# Stepwise mutation of a nanobody against a Roadblock/LAMTOR2 domain protein

The target is a bacterial Roadblock/LAMTOR2 domain-containing protein.

Target sequence: MNIQKLNGCLEGLRKDLGDGLLASSIVSTDDGQVLVATDRSNTAGATLLNEITASIREGLKTYPVELGQYYYIDVAGNMGILAIPFGDYQWAIVVNKKQVKLGLLLNVVLPNIINAFEDAVVS

Starting nanobody binder, numbered sequentially along the chain: EVQLVESGGGLVQPGGSLRLSCAASDYIDYFLQTGWYRQAPGKGREFVAAIYDDGIIHYADSVKGRFTISRDNSKNTVYLQMNSLRAEDTAVYYCAAYDYRRGLKKYWGQGTQVTVSS

In silico complex, binder last:
């Protein structure tokens, strides 16, 4: 795993989303620790998303199916939350829905950032 | 390879204090993050506190206001000052660190026992 590439992921996302990016962090799902973040002083949301991802995976076993590359939570108010689990890590992203259109996020931004994230983790 | 060694554990009465040390075999200046974890008998390992290379500190809610994490780079040591100890603080305490020079590999200590009992 490459720390410079992980930081590059966050920098690239900021470039793509500008002020529409409210927060972003990459966490270990093993111990809940934040490895890189836009604000390391505020990590509670990222660790909560690890628990949510685990609950989704547990629930999906009943079909069974497996969780794919991401999920998105439409939060009441102005926020949207994008979670990208990969390996033992997860990228948690909070956007302002007034500034970031969902179509642009999921169809244009997401494929590129998934590729960058997976490359940073396996490097 | 980095080695981490915890010390300072022991038996203490409720309300008492202990100071744990985590001594590293290499410079802690290169640790992205050093943390303390604990594991009580029959339970999973839980997060206690962490300190980052930029000085940002996090605590578990159960220990906020009672425990203080700190570090001394000149001694390659990270500390956990534990005050107002309670019976539920009884556990094996482990330190762990992420070394960003070595592909952000995580290293664990062997643990030190803390027992809070009257």
């Amino acid at each position: 795993m490459n720390i410079q590439k992980l930081n590059g992921c966050l920098e690239g996302l900021r470039k793509d989303l500008g002020d529409g990016l409210l927060a972003s962090s990459i966490v270990s799902t093993d111990d809940g620790q934040v490895l890189v973040a836009t604000d390391r002083s505020n990590t509670a949301g990222a660790t909560l998303l690890n628990e949510i991802t685990a609950s989704i995976r547990e629930g999906l076993k009943t079909y069974p199916v497996e969780l794919g590359q991401y999920y998105y939570i439409d939060v009441a108010g102005n926020m949207g939350i994008l979670a990208i689990p990969f390996g033992d890590y997860q990228w948690a992203i909070v956007v302002n829905k007034k500034q970031v259109k969902l179509g642009l996020l999921l169809n244009v931004v997401l494929p590129n950032i998934i590729n960058a994230f997976e490359d940073a983790v396996v490097s | 390879e980095v080695q981490l060694v915890e010390s300072g554990g022991g038996l203490v009465q409720p309300g008492g204090s202990l100071r744990l040390s985590c001594a590293a075999s290499d410079y802690i200046d290169y640790f992205l993050q050093t943390g303390w974890y604990r594991q009580a008998p029959g339970k999973g390992r839980e997060f206690v506190a962490a300190i980052y290379d930029d000085g940002i500190i996090h605590y578990a809610d159960s220990v906020k206001g009672r425990f203080t994490i700190s570090r001394d780079n000149s001694k390659n040591t990270v500390y956990l000052q534990m005050n107002s100890l309670r019976a539920e603080d009884t556990a094996v305490y482990y330190c762990a660190a992420y070394d960003y020079r070595r592909g952000l590999k995580k290293y664990w200590g062997q643990g030190t026992q803390v027992t809070v009992s009257s």

All structures and binding outcomes here are computed predictions, not measurements.

## 1. Y98R and G103L

Y98R and G103L, in the binder's CDR3, are predicted to disfavor binding relative to the starting design, the first incumbent. Binder Y98 hydrogen-bonds to target D31 and packs against target L35, while binder G103 grazes target M1. The mutant has no reliable pose, and the two effects cannot be separated.

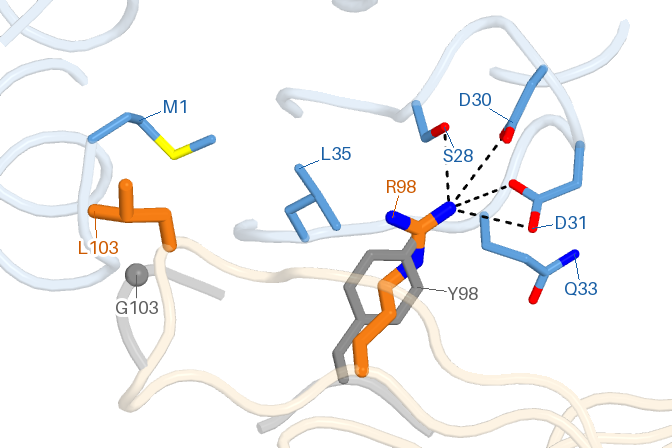
Y98R and G103L near target M1, D31 and L35, with old side chains in gray, new ones in orange and target residues in blue. Dashes in these pictures mark polar contacts in a single prediction; the text follows the consensus of the predictions, so the two can differ.

## 2. Y52S

Were the binder to take on Y52S in CDR2, the predicted result would be weaker binding. The tyrosine hydrogen-bonds to the backbone of target V34 and rests against target R40. Serine keeps a hydroxyl but probably lacks the reach for either contact, and no dependable complex emerges.

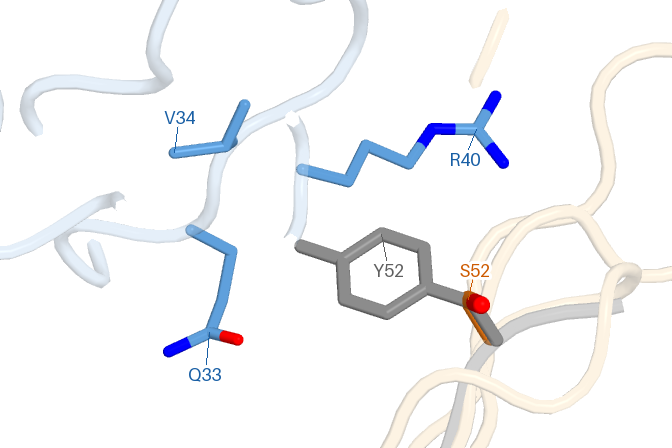
Y52S, laid onto the incumbent's pose, with target Q33, V34 and R40.

## 3. Q33F and H58Q

After Q33F in CDR1 and H58Q in CDR2, the binder is expected to hold the target more loosely than the incumbent does. Binder Q33 hydrogen-bonds to the target's own Q33, which a phenylalanine side chain cannot do. Binder H58 bonds to the backbone of target R40 and packs against target T43. The mutant's placement is uncertain, and either change could be responsible.

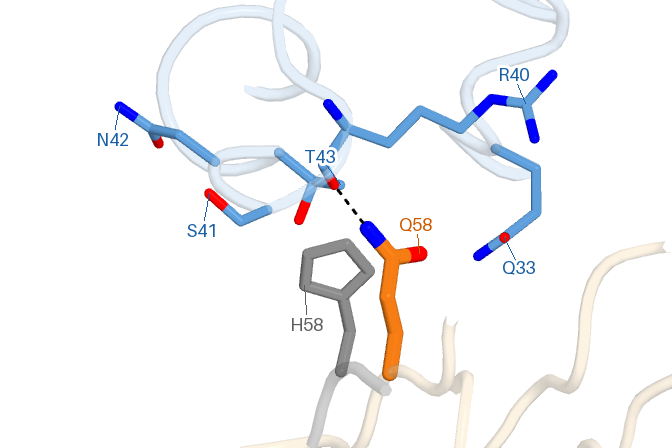
H58Q with target R40, S41, N42 and T43.

## 4. Y98G

The Y98G mutant looks like a setback in the predictions. Glycine removes the side chain that reaches target D31 and L35, and it may also loosen CDR3. No convincing pose remains, which suggests that this side chain helps anchor the binder.

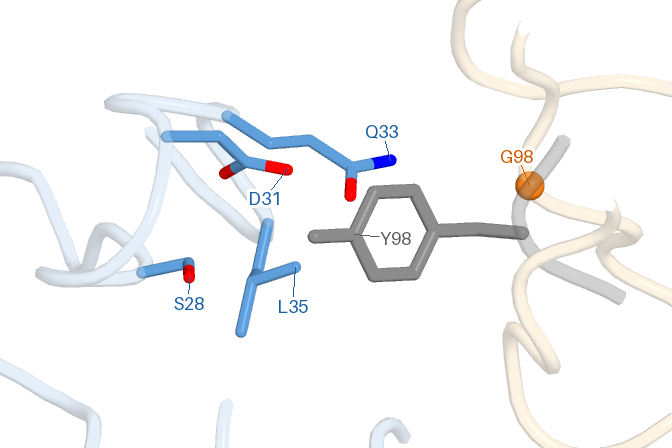
Y98G with target S28, D31, Q33 and L35.

## 5. Y98I and K106T

Y98I and K106T in CDR3 have an unfavorable computed effect on binding. Isoleucine cannot replace the tyrosine's hydrogen bond to target D31, and threonine cannot replace the lysine's salt bridge to the same residue. Leaving that carboxylate without these partners may explain why the pose becomes unreliable.

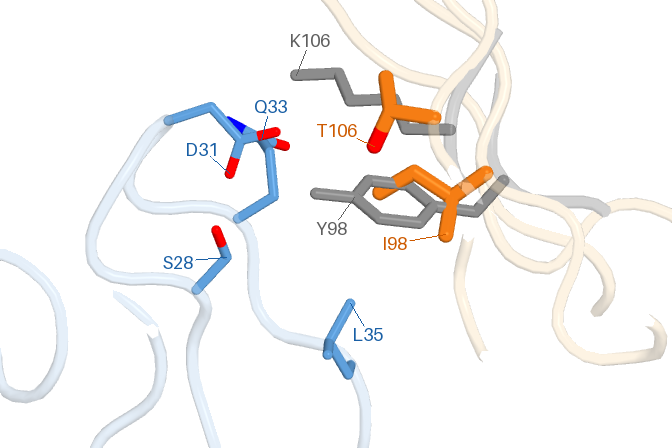
Y98I and K106T, laid onto the incumbent's pose, with target D31 and L35.

## 6. L32G and I56L

With L32G in CDR1 and I56L in CDR2, the expected result is a loss of binding. In the incumbent, L32 packs against target L35 and I56 against target R40. Deleting a hydrophobic side chain is the more drastic change, but the mutant lacks a trustworthy pose and neither mutation is tested alone.

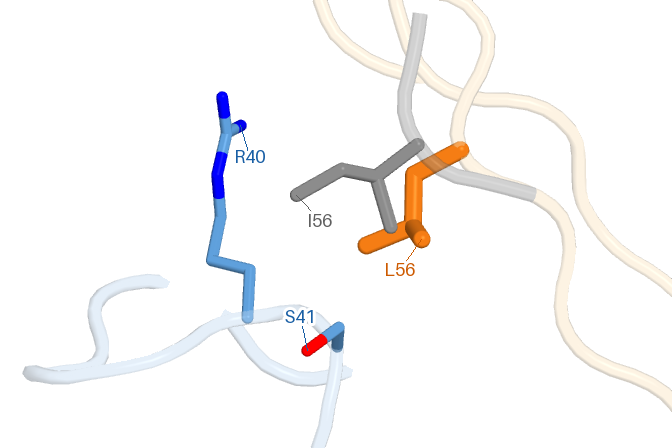
I56L with target R40 and S41.

## 7. Y98S

After Y98S, the modelled binder grips the target less firmly than the incumbent, and its pose is not well defined. As at binder position 52, a hydroxyl on a short side chain does not replace tyrosine. Contact with target D31 and L35 probably requires greater length.

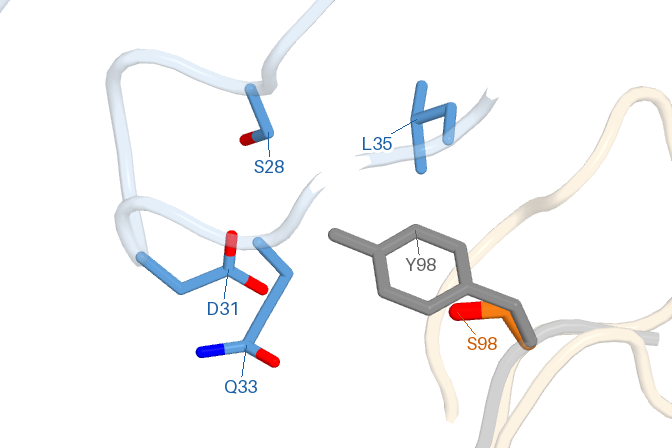
Y98S, laid onto the incumbent's pose, with target D31 and L35.

## 8. Y100R

The Y100R mutant, altered in CDR3, is a predicted improvement and becomes the incumbent. Tyrosine and arginine both make only marginal contact with target I3, so the contacts do not explain the gain.

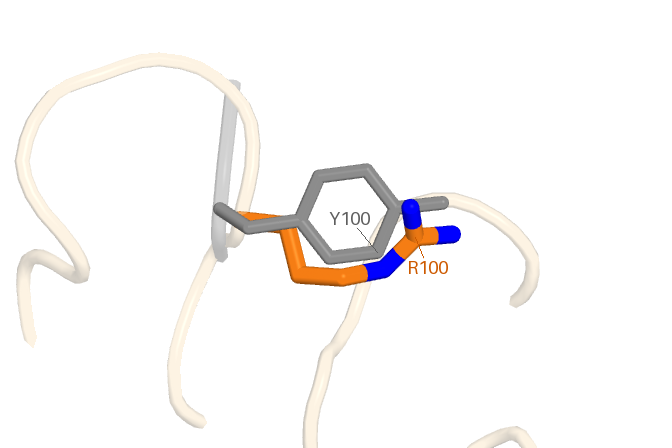
Y100R, with no target residue close enough to be drawn.

## 9. H58N and Y98R

H58N and Y98R together are predicted to favor binding, and both are carried forward. Binder N58 still packs against target T43 but loses the histidine's bond to the backbone of target R40. Binder R98 keeps the packing on target L35, hydrogen-bonds to target S28 and forms salt bridges with target D30 and D31. Binder Y37, in the framework, now bonds to and packs against target D31, and binder K106 reaches target D30.

A long, positive side chain plausibly suits this acidic loop, although the credit cannot be divided between the mutations. Y98R also appears in step 1, so its outcome seems to depend on the accompanying changes.

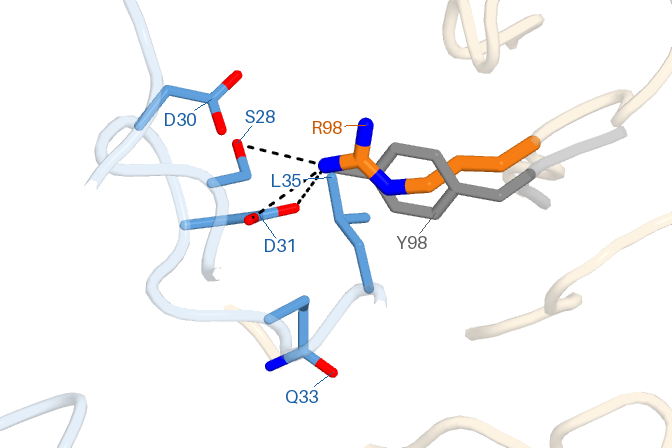
Y98R with target S28, D30, D31 and L35.

## 10. R102D and L104S

Were the binder to take on R102D and L104S in CDR3, the predicted result would be a large improvement in binding. Binder R102 has no stable contact, whereas D102 hydrogen-bonds to the backbone of target M1. Binder L104 packs against target M1, while the smaller S104 only brushes target M1 and Y89. A backbone-to-backbone hydrogen bond also appears between binder R101 and target I3.

Binder R98 loses its links to target S28 and D30, and binder K106 also lets go of that aspartate. A closer fit of CDR3 along the target's N-terminus may outweigh these losses. The double mutant becomes the incumbent.

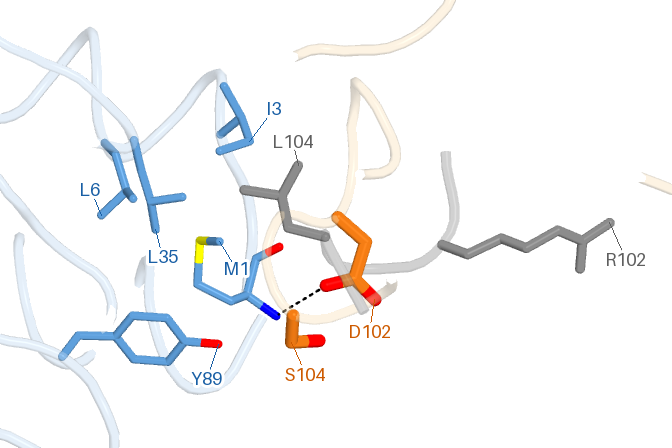
R102D and L104S with target M1, I3 and Y89.

## 11. L32Y

After L32Y, the binder is predicted to hold the target more loosely than the incumbent does. The tyrosine keeps the packing on target L35, bonds to that residue's backbone and reaches target I3. Binder Q33 and Y37 also gain contacts. However, binder R101 and D102 lose their hydrogen bonds to the target's N-terminus, and binder D53 loses its salt bridge to target R40. The larger ring appears to add local contacts at the expense of the wider fit.

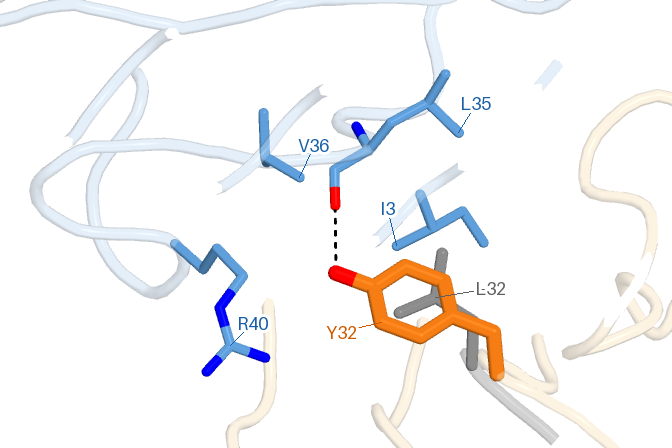
L32Y with target I3, L35, V36 and R40.

## 12. Y52F and G103L

The Y52F and G103L mutant looks far worse than the incumbent in the predictions. Binder F52 still packs against target V34 and R40 but has no hydroxyl to bond to the valine's backbone. Binder L103 keeps the glycine's backbone bond to target M1 and adds packing on target M1, N2, I3 and L6.

Despite some gains elsewhere, the bonds from binder R101 to target I3 and from binder Y37 to target D31 disappear, as does the packing of binder F47 on target Q33. Both the missing hydroxyl and the added bulk may contribute.

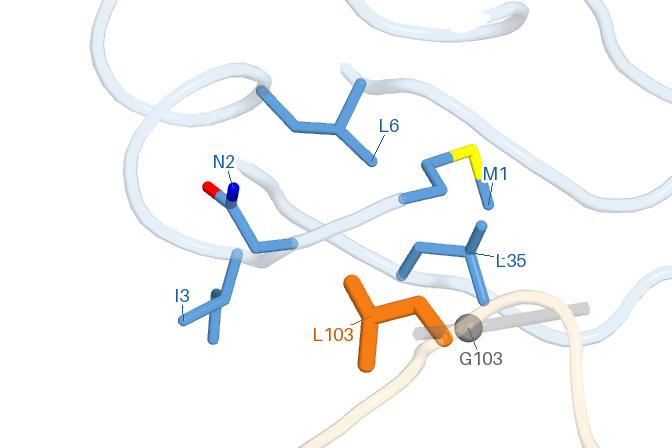
G103L with target M1, N2, I3 and L6.

## 13. G103L and K106R

G103L and K106R in CDR3 are computed to disfavor binding. Binder R106 extends the lysine's salt bridging from target D31 to D30 as well, and binder R98 regains its bond to target S28. Binder L103 keeps its backbone bond to target M1 and packs against target I3, but the bond between binder R101 and that isoleucine is again lost. The leucine may crowd the two backbones apart.

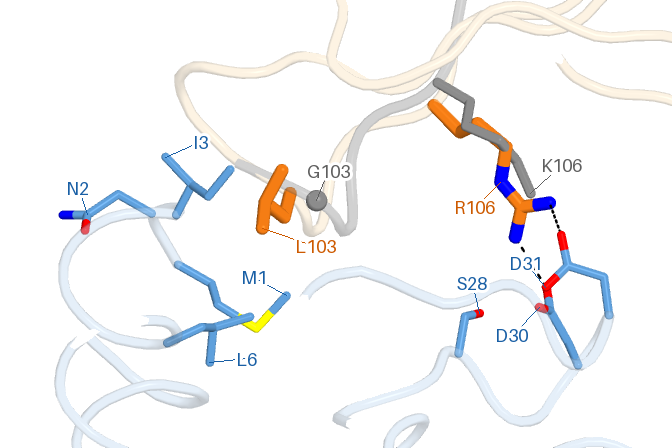
G103L and K106R with target M1, I3, D30 and D31.

## 14. Y59F and G103L

With Y59F in CDR2 and G103L, the predicted result is weaker binding. Neither side chain at binder position 59 makes a persistent contact. Binder L103 packs against target M1 and I3, and binder Q33 and R98 gain contacts, yet the backbone bond from binder R101 to target I3 breaks once more. This recurrence points to G103L as the likelier cause.

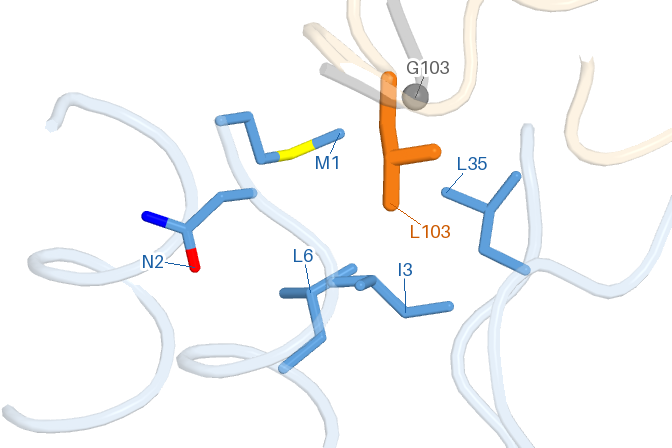
G103L with target M1, N2, I3 and L6.

## 15. K106R

After K106R alone, the binder is expected to hold the target about as tightly as the incumbent, which is retained. Arginine keeps the salt bridge to target D31 and adds one to target D30, while binder Q33 gains packing on target Q33. Either positive side chain appears adequate, which suggests that G103L accounts for the loss in step 13.

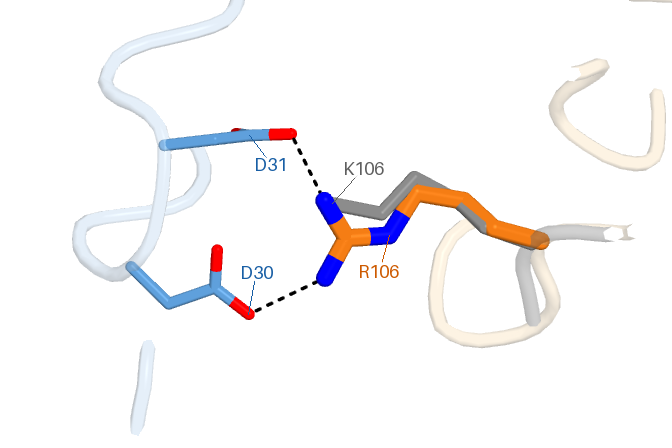
K106R with target D30 and D31.

## Final design and target preferences

The best design comes from step 10 and carries H58N, Y98R, Y100R, R102D and L104S. Its interface is modelled with confidence, and its predicted binding is far better than that of the starting design.

Final sequence: EVQLVESGGGLVQPGGSLRLSCAASDYIDYFLQTGWYRQAPGKGREFVAAIYDDGIINYADSVKGRFTISRDNSKNTVYLQMNSLRAEDTAVYYCAARDRRDGSKKYWGQGTQVTVSS

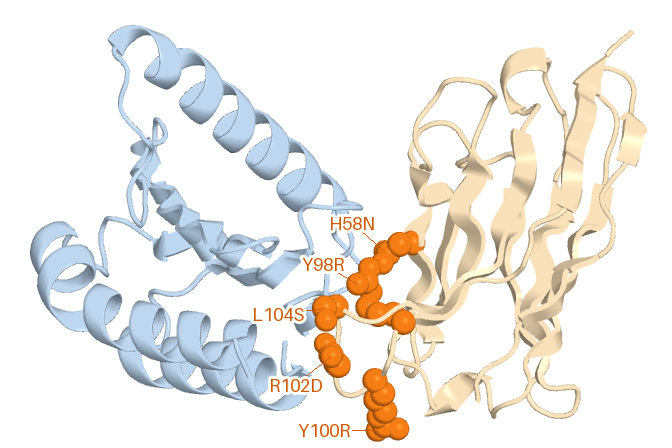
The final complex, with the target in pale blue, the binder in pale orange and the side chains that differ from the start as orange spheres.

At the target's acidic loop, the predictions favor long, positive side chains. Binder R98 and a lysine or arginine at 106 pair with target D31, supported by a hydrogen bond from binder Y37. Nearby, binder L32 and R98 pack against target L35, while binder Q33 and F47 meet target Q33.

Around target R40, the favored design supplies negative charge through binder D53 and D54 and packing through Y52 and I56. The Y52 hydroxyl also reaches the backbone of target V34, and binder N58 rests on target T43.

At the target's N-terminus, the predictions favor hydrogen bonds to the backbone, made by binder R101, D102 and G103, with a small serine at 104. Arginine is preferred to tyrosine at binder position 100 for no evident reason.

The predictions argue against short side chains at binder positions 52 and 98, tyrosine at 32 and, probably, leucine at 103. Added contacts do not compensate in any variant that loses the backbone bond between binder R101 and target I3.